# Mutations in a minibinder against an mRNA interferase

The target was an mRNA interferase from Pseudomonadota.

Target sequence: MTTTVDEPLLSSGDLVWVDLRPTKGHEQAGVRPAVVLTDSAFHQRNATAIICPITSYTRPWPTKVILPAGLPVAGAVLADQIRCVDRSSRGFRRVGAVPASVLAEIRLKVALLIGAVTDAEFSGSAP

Starting minibinder: SKNFPIFSDENFEEFFKVMEGWSMEDAKETIDEALEFYPDRLSDDEKEEAKELLKLPDTAENRRKSRRFYARLMRKQFPDSEAINRYLEEN

Structure prediction before any mutation:
């Protein structure tokens, strides 16, 4: 009875709805779709998650990853709007997950933005 | 001291070519996105400019104004890009 946690922890690539705005007296919900980047091992030890929000605006931009059709969320992942949020206070609702190829593309763009890899190292293309 | 590779001047030139084909509605979507996801990158004057652009009818001049607004946001993120700076000087 004591401390049984039956719900699975969020995993990398999970699609969620999460409240990213403080409260306001607006009628609209302040929740936004997002993709989770941190994995379940991280979430076992930390109350936070690192996420990228999803915009409904799909016009190309270098830091966007366009979501394929058929997912529970439509739009584009904003790799440059990475955030660390508290899972216990933010009401996460999981609705699915991105395909592995999409997660890999998100990870690549984040890695490029933070300097963990270069475009030359990833592409392997010789000029 | 160069552009981050994913944000090369070659890639910016390709984006400018795509922007030339935007309708005013496409441009207004860019402005809406900036207000929603990047409000801290806009000064108070730029927020007011964005609001005015959202009211404008579809004309070639208004599409140009909107493209310039987008390019100025890009310059804030990539101040050393020769492609972006040239775009703003020429357009």
């Amino acid at each position: 009875m004591t401390t049984t946690v039956d719900e699975p922890l969020l995993s990398s690539g999970d699609l969620v709805w999460v409240d990213l705005r403080p409260t306001k007296g607006h009628e609209q919900a302040g929740v936004r779709p997002a993709v989770v980047l941190t994995d379940s091992a991280f979430h076992q030890r930390n109350a936070t998650a690192i996420i990228c929000p999803i915009t409904s605006y799909t016009r190309p931009w270098p830091t966007k990853v366009i979501l394929p059709a058929g997912l529970p969320v439509a739009g584009a992942v904003l790799a440059d709007q990475i955030r660390c949020v508290d899972r216990s206070s933010r009401g996460f609702r999981r609705v699915g997950a991105v395909p592995a190829s999409v997660l890999a593309e998100i990870r690549l763009k984040v890695a490029l933005l933070i300097g963990a890899v270069t475009d030359a190292e990833f592409s392997g293309s010789a000029p | 001291s160069k552009n981050f590779p994913i944000f090369s001047d070659e890639n910016f030139e390709e984006f400018f070519k795509v922007m030339e084909g935007w309708s005013m509605e496409d441009a207004k979507e860019t402005i809406d996105e900036a207000l929603e996801f990047y409000p801290d990158r806009l000064s108070d004057d730029e927020k007011e400019e964005a609001k005015e652009l959202l009211k404008l009818p579809d004309t070639a001049e208004n599409r140009r104004k909107s493209r310039r607004f987008y390019a100025r946001l890009m310059r804030k993120q990539f101040p050393d890009s020769e492609a972006i700076n040239r775009y703003l000087e020429e357009n």

All the complexes were computer models, and the binding outcomes drawn from them were predictions rather than measurements.

## Variant 1: Y to L at position 70

Binder Y70, in helix 4, only grazed target W61. The way I see it, this mutation was a large gain for predicted binding, and the variant became the template for further mutations. L70 packed against W61 and the pose shifted, bringing binder K2 and N3 onto the target strand carrying V65 and I66. Compact leucine probably fitted beside the indole better than tyrosine had.

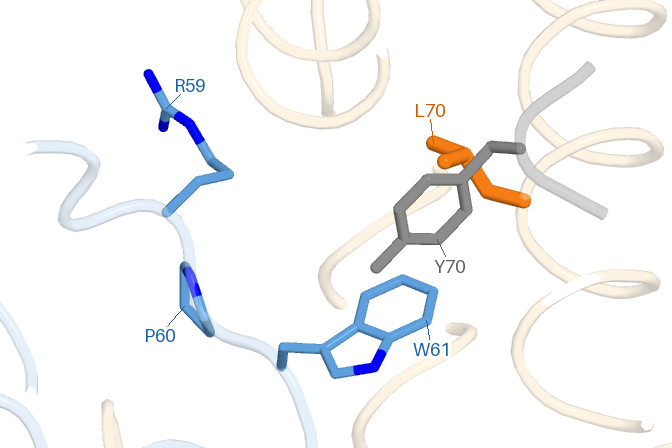
Y to L at position 70, with the old side chain gray, the new one orange, and target R59, P60 and W61 blue. Throughout, dashed lines are the polar contacts of just the one model drawn; only those that persist from model to model count as bonds in the text.

## Variant 2: D to E at position 32

Binder D32, in helix 2, rested against target Y57. The predicted outcome of lengthening it was no real change in binding, so the template stood. E32 met the same ring with the same charge, apparently gaining nothing from its reach.

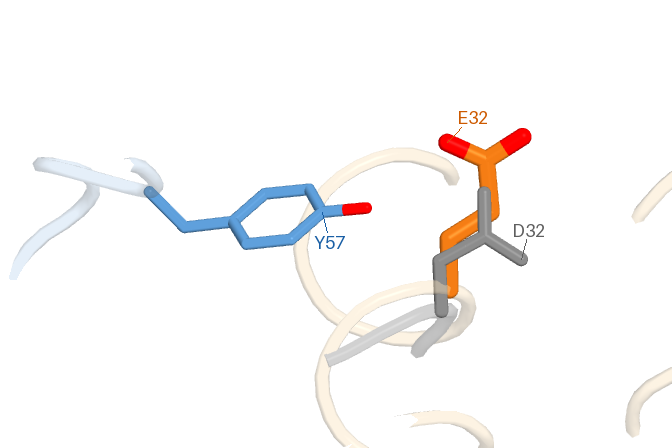
D to E at position 32, beside target Y57.

## Variant 3: K to Y at position 2, D to I at 26, L to S at 70

Binder K2 touched target I66, D26 formed a salt bridge with target R59, and L70 lay against target W61. The computed binding call was a loss, and the template stayed. Y2 moved to target P60, I26 lost the salt bridge, and S70 still reached W61. Small, polar serine may have covered that ring poorly, although no mutation was isolated.

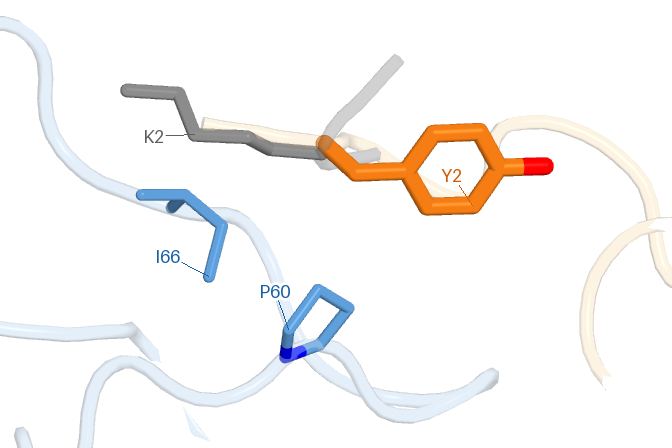
K to Y at position 2, with target P60 and I66.

## Variant 4: F to L at position 7

F7, in the binder's N-terminal loop, nestled among target P62, T63, K109, L112 and L113. I read this mutation as a non-event for predicted binding, and it was not kept. L7 retained all those partners except T63, suggesting that this largely hydrophobic patch did not require a ring.

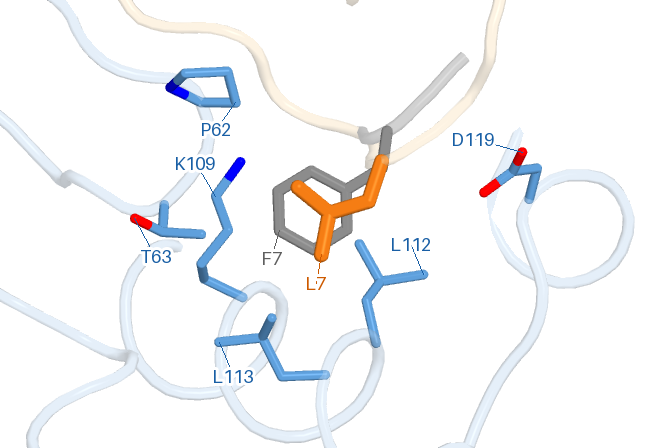
F to L at position 7, among target P62, T63, K109, L112 and L113.

## Variant 5: T to L at position 30, L to T at 70

Binder T30 and L70 met target W61 from helices 2 and 4. The modelled outcome of swapping them was a loss of binding, leaving the template unchanged. Both replacements still touched W61, so the contacts explained little. Perhaps leucine at 30 could not replace the hydrophobic surface removed at 70.

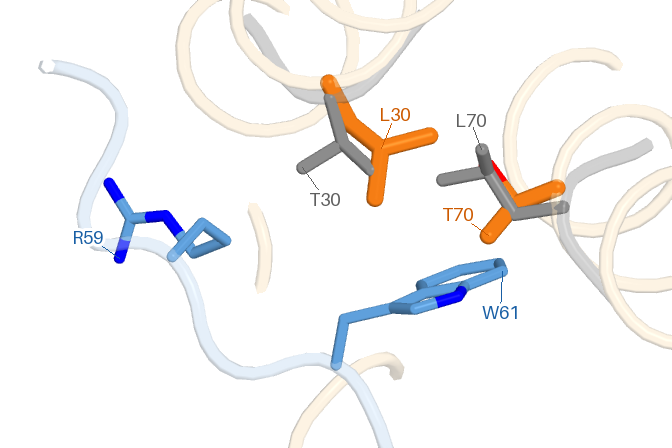
T to L at position 30 and L to T at 70, with target R59 and W61.

## Variant 6: F to Y at position 7

Binder F7 lay between the target's P62 loop and K109 helix. The predicted binding call for adding a hydroxyl was no change, and the template kept F7. Y7 preserved the packing and added a hydrogen bond to the K109 backbone, which may only have repaid the cost of removing the hydroxyl from water.

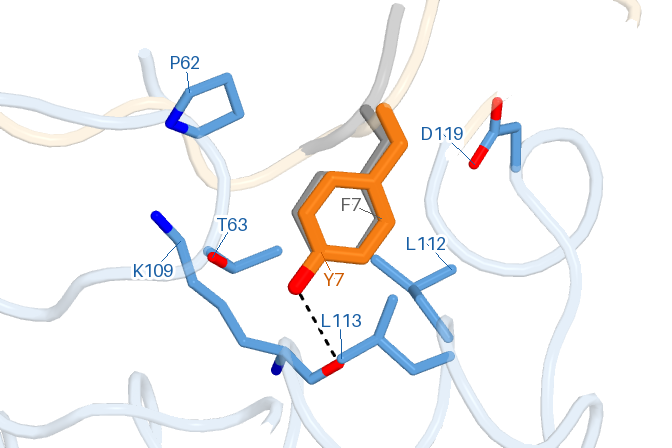
F to Y at position 7, among target P62, T63, K109, L112 and L113.

## Variant 7: D to I at position 26

Binder D26, in helix 2, paired its charge with target R59. As I see it, this mutation was neutral for predicted binding, and it was set aside. I26 leaned on R59 without the salt bridge. That pairing seemed dispensable, pointing to positions 2 or 70 for the loss in variant 3.

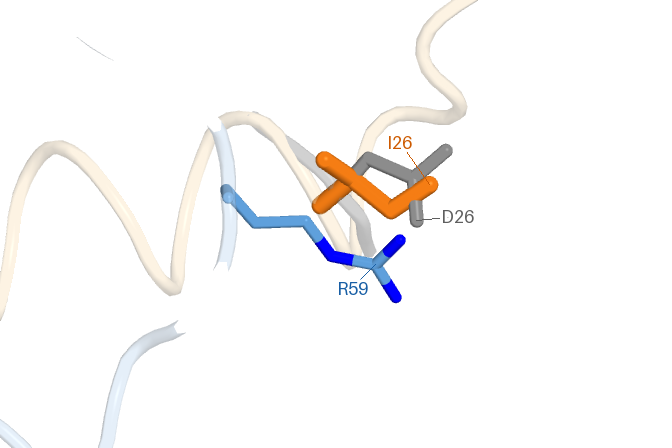
D to I at position 26, beside target R59.

## Variant 8: N to W at position 3, F to Y at 15, F to D at 37

Binder N3 hydrogen-bonded to the target's I66 backbone, F15 covered target P60 through P62, and F37 touched target R32, T55 and L78. The computed outcome was a loss of binding, and the template held. W3 left the strand for P60, while Y15 kept only P60. D37 made polar contacts with R32 and T55 but gave up L78. The new bonds probably could not offset the lost packing and strand contact.

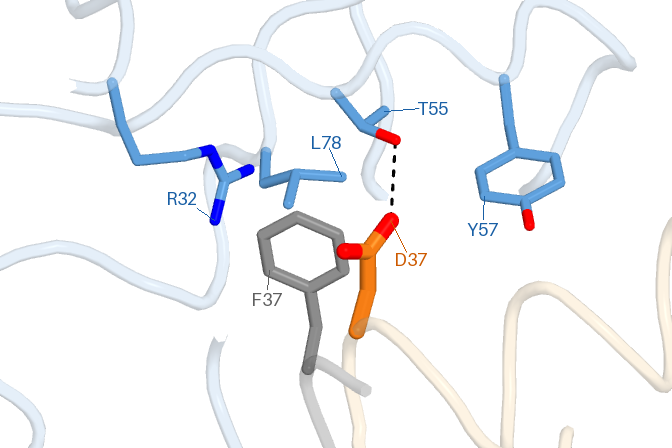
F to D at position 37, with target R32, T55, Y57 and L78.

## Variant 9: F to L at position 15, L to M at 70

Binder F15, in helix 1, shared target W61 with binder L70. The modelled binding call for this pair was no change, and neither was adopted. L15 touched target P60 and P62, while M70 stayed on W61, joined by binder L73. The loop seemed to tolerate a different arrangement of hydrophobic side chains.

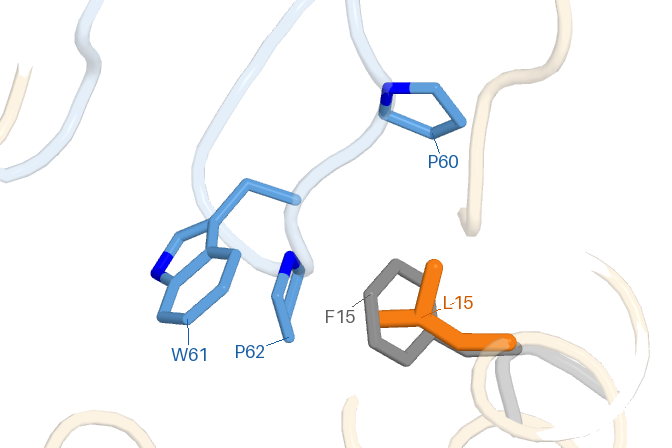
F to L at position 15, with target P60, W61 and P62.

## Variant 10: F to Y at position 15, T to W at 30, M to V at 74

Binder F15, T30 and M74 surrounded target W61, with F15 and M74 also reaching target P62. To my eye, these mutations were a large loss for predicted binding, so the template remained. The pose shifted, W30 turned to target R59, and neither Y15 nor V74 reached P62. Adding bulk on one side while removing it on another may have distorted the pocket for W61.

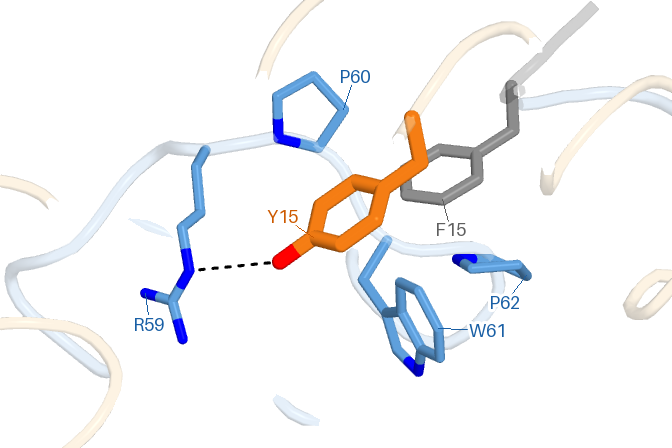
F to Y at position 15, with target R59 through P62.

## Variant 11: I to G at position 6, M to L at 74

Binder I6 touched target L112 and F122, while M74, in helix 4, lay on target W61 and P62. The predicted outcome was a gain in binding, and this variant became the template. G6 made little contact, but neighbouring F4 now reached target P60 and W61, and binder P5 met F122. L74 kept both partners. Glycine may have let the loop resettle, or leucine may have fitted better; their effects were not separated.

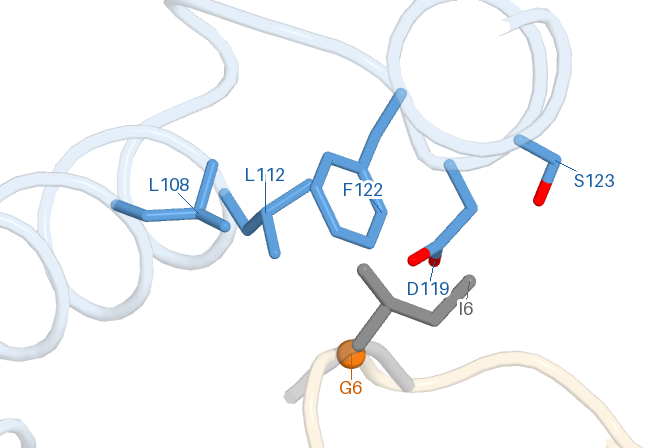
I to G at position 6, near target L108, L112, D119 and F122.

## Variant 12: F to L at position 4, D to R at 32, F to A at 78

Binder F4 lay on target P60 and W61, D32 skimmed target Y57, and F78 touched target T63 and L113. The computed binding call was a large loss, and the template stood. Binder R32 packed against Y57, but L4 and A78 found no lasting partners, and binder N3 left the target strand. Removing both aromatic rings seemed the likeliest cause.

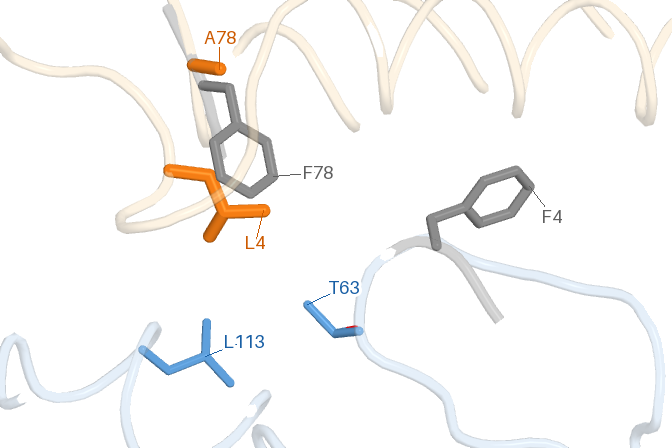
F to L at position 4 and F to A at 78, with target T63 and L113 and the old binder overlaid on the new pose.

## Variant 13: F to Y at position 7, F to H at 15, L to G at 70

Binder F7 bridged the target's P62 loop and K109 helix, while F15 and L70 flanked target W61. The way I see it, this set was a loss for predicted binding, and it was dropped. In a shifted pose, G70 had no stable contact, H15 kept only W61, and Y7 left the helix. Since Y7 alone had been neutral, I suspected the thinner hydrophobic cover at 15 and 70.

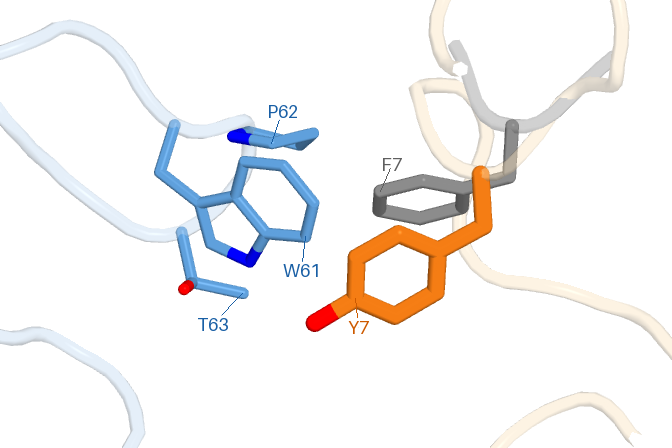
F to Y at position 7, with target W61, P62 and T63 and the old binder overlaid on the new pose.

## Variant 14: F to Y at position 7, E to S at 29, F to E at 37

Binder F7 sat against the target's K109 helix, E29 formed a salt bridge with target R59, and F37 lay on target R32, T55 and L78. The modelled outcome was a gain in binding, and all three mutations entered the template.

Y7 hydrogen-bonded to the K109 backbone, and S29 to R59. E37, in helix 2, paired with R32 and bonded to T55 while packing against L78 and target Y57. Glutamate plausibly supplied the charge while keeping packing that the shorter aspartate had lost in variant 8, though its contribution was not isolated.

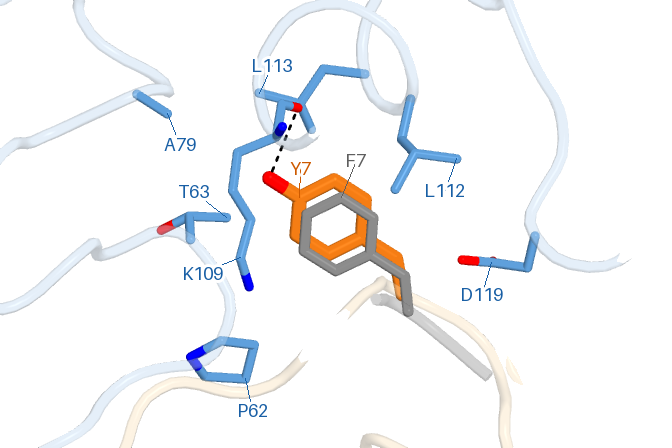
F to Y at position 7, among target P62, T63, K109, L112, L113 and D119.

## Variant 15: F to L at position 15, L to T at 70, F to Y at 78

Binder F15 and L70 pressed on target W61, and F78 on target T63 and L113. The predicted binding call was a large loss, leaving the template in place. L15 and T70 still met W61, but L15 lost target P62 and Y78 had no steady partner. With L15 tolerated in variant 9, added polarity at 70 and 78 looked the likelier problem.

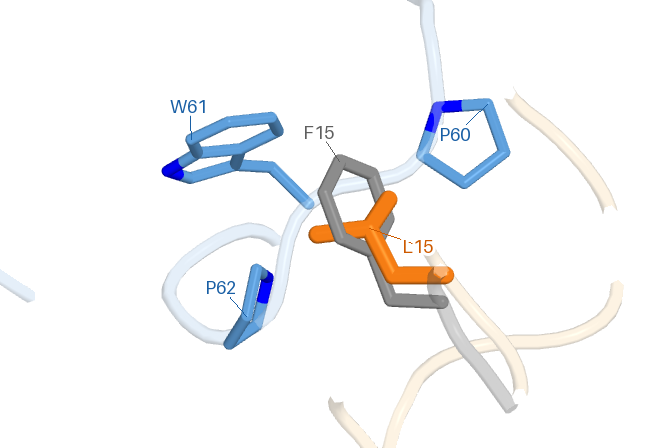
F to L at position 15, beside target P60, W61 and P62.

## Variant 16: Y to F at position 38, L to Q at 70, F to M at 78

Binder Y38 hydrogen-bonded to target D80, L70 touched target W61, and F78 covered target T63 and L113. I read these mutations as a large loss for predicted binding, and none was kept. F38 lacked the bond to D80, Q70 placed a polar side chain against W61, and M78 scarcely reached its partners. Each could have contributed.

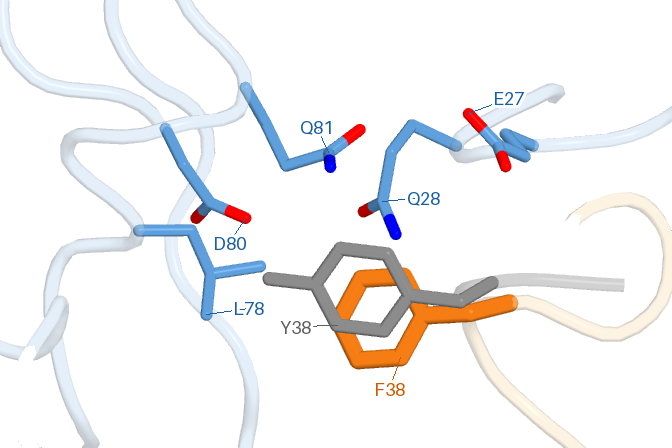
Y to F at position 38, with target L78, D80 and Q81.

## Variant 17: N to L at position 3, E to L at 37

Binder N3 held target V65 and I66, while E37 engaged target R32, T55, Y57, L78 and Q81. The computed outcome was a loss of binding, so the template stayed. L3 made no persistent contact, and L37 kept only Y57. Leucine's inability to form side-chain hydrogen bonds or salt bridges may have mattered at either site.

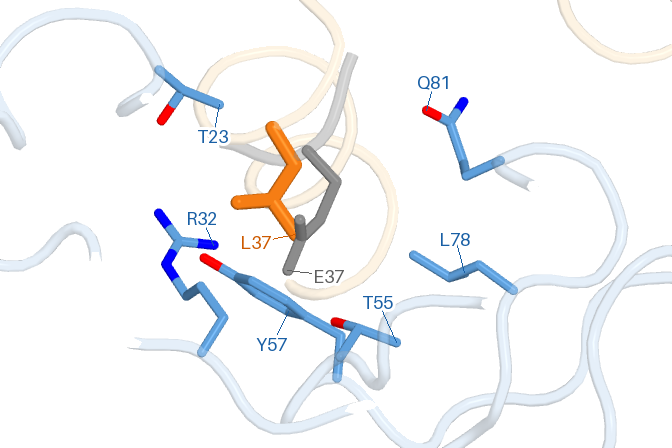
E to L at position 37, with target R32, T55, Y57, L78 and Q81.

## Variant 18: E to F at position 37, Y to A at 38, R to Y at 41

Binder E37 paired with target R32, and Y38 and R41, in the following loop, both bonded to target D80. The modelled binding call was a loss, and the template held. F37 packed against R32 without a salt bridge, A38 merely brushed target Q81, and Y41 found no stable partner. Dismantling this polar network probably explained the result.

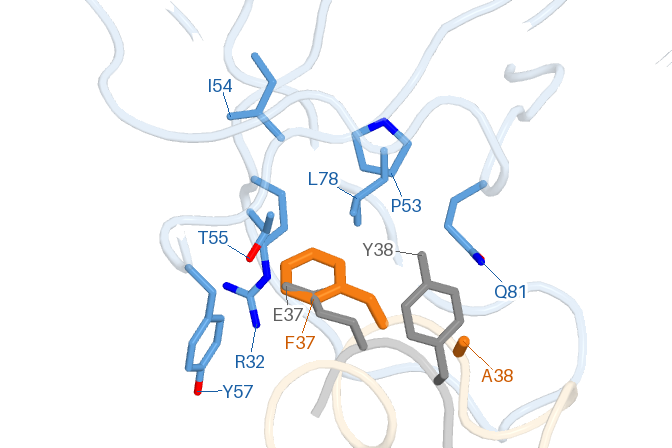
E to F at position 37 and Y to A at 38, with target R32, T55, Y57, L78 and Q81.

## Variant 19: Y to F at position 7

Binder Y7 packed between the target's loop and helix and hydrogen-bonded to its K109 backbone. As I see it, removing the hydroxyl was a non-event for predicted binding, and the template kept Y7. F7 preserved the packing without that bond, suggesting that the gain in variant 14 came from positions 29, 37 or both.

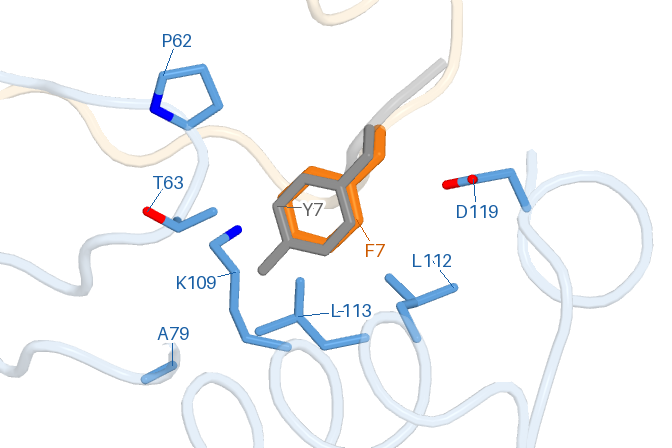
Y to F at position 7, among target P62, T63, K109, L112, L113 and D119.

## What the predictions favored

Variant 14 was the best design, with predicted binding far better than the start. It carried the new residues G6, Y7, S29, E37, L70 and L74.

Final sequence: SKNFPGYSDENFEEFFKVMEGWSMEDAKSTIDEALEEYPDRLSDDEKEEAKELLKLPDTAENRRKSRRFLARLLRKQFPDSEAINRYLEEN

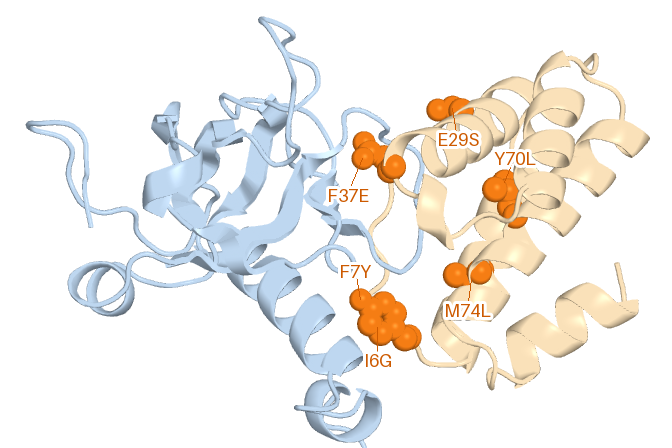
The final complex, with the target pale blue, the binder pale orange, and side chains that differ from the start as orange spheres.

The predictions favored a hydrophobic enclosure for target W61 and its flanking prolines, built from binder F4, F15, L70 and L74. Leucine at 70 had the clearest support, and methionine was tolerated there alongside L15. The adjoining patch around target T63 and L113 accepted F, Y or L at binder position 7 and appeared to prefer phenylalanine at 78.

Elsewhere the models favored polar partners: binder N3 for the target's I66 backbone, E37 for target R32 and T55, and Y38 and R41 for target D80. By contrast, the charge at binder position 26 and the hydroxyl at 7 mattered little.

The changes to avoid, judging mostly from combined mutations, were tyrosine, glycine or polar residues at 70, loss of the phenylalanines at 4 and 78, large hydrophobic residues at 30, and removal of the polar partners at 3, 37, 38 and 41.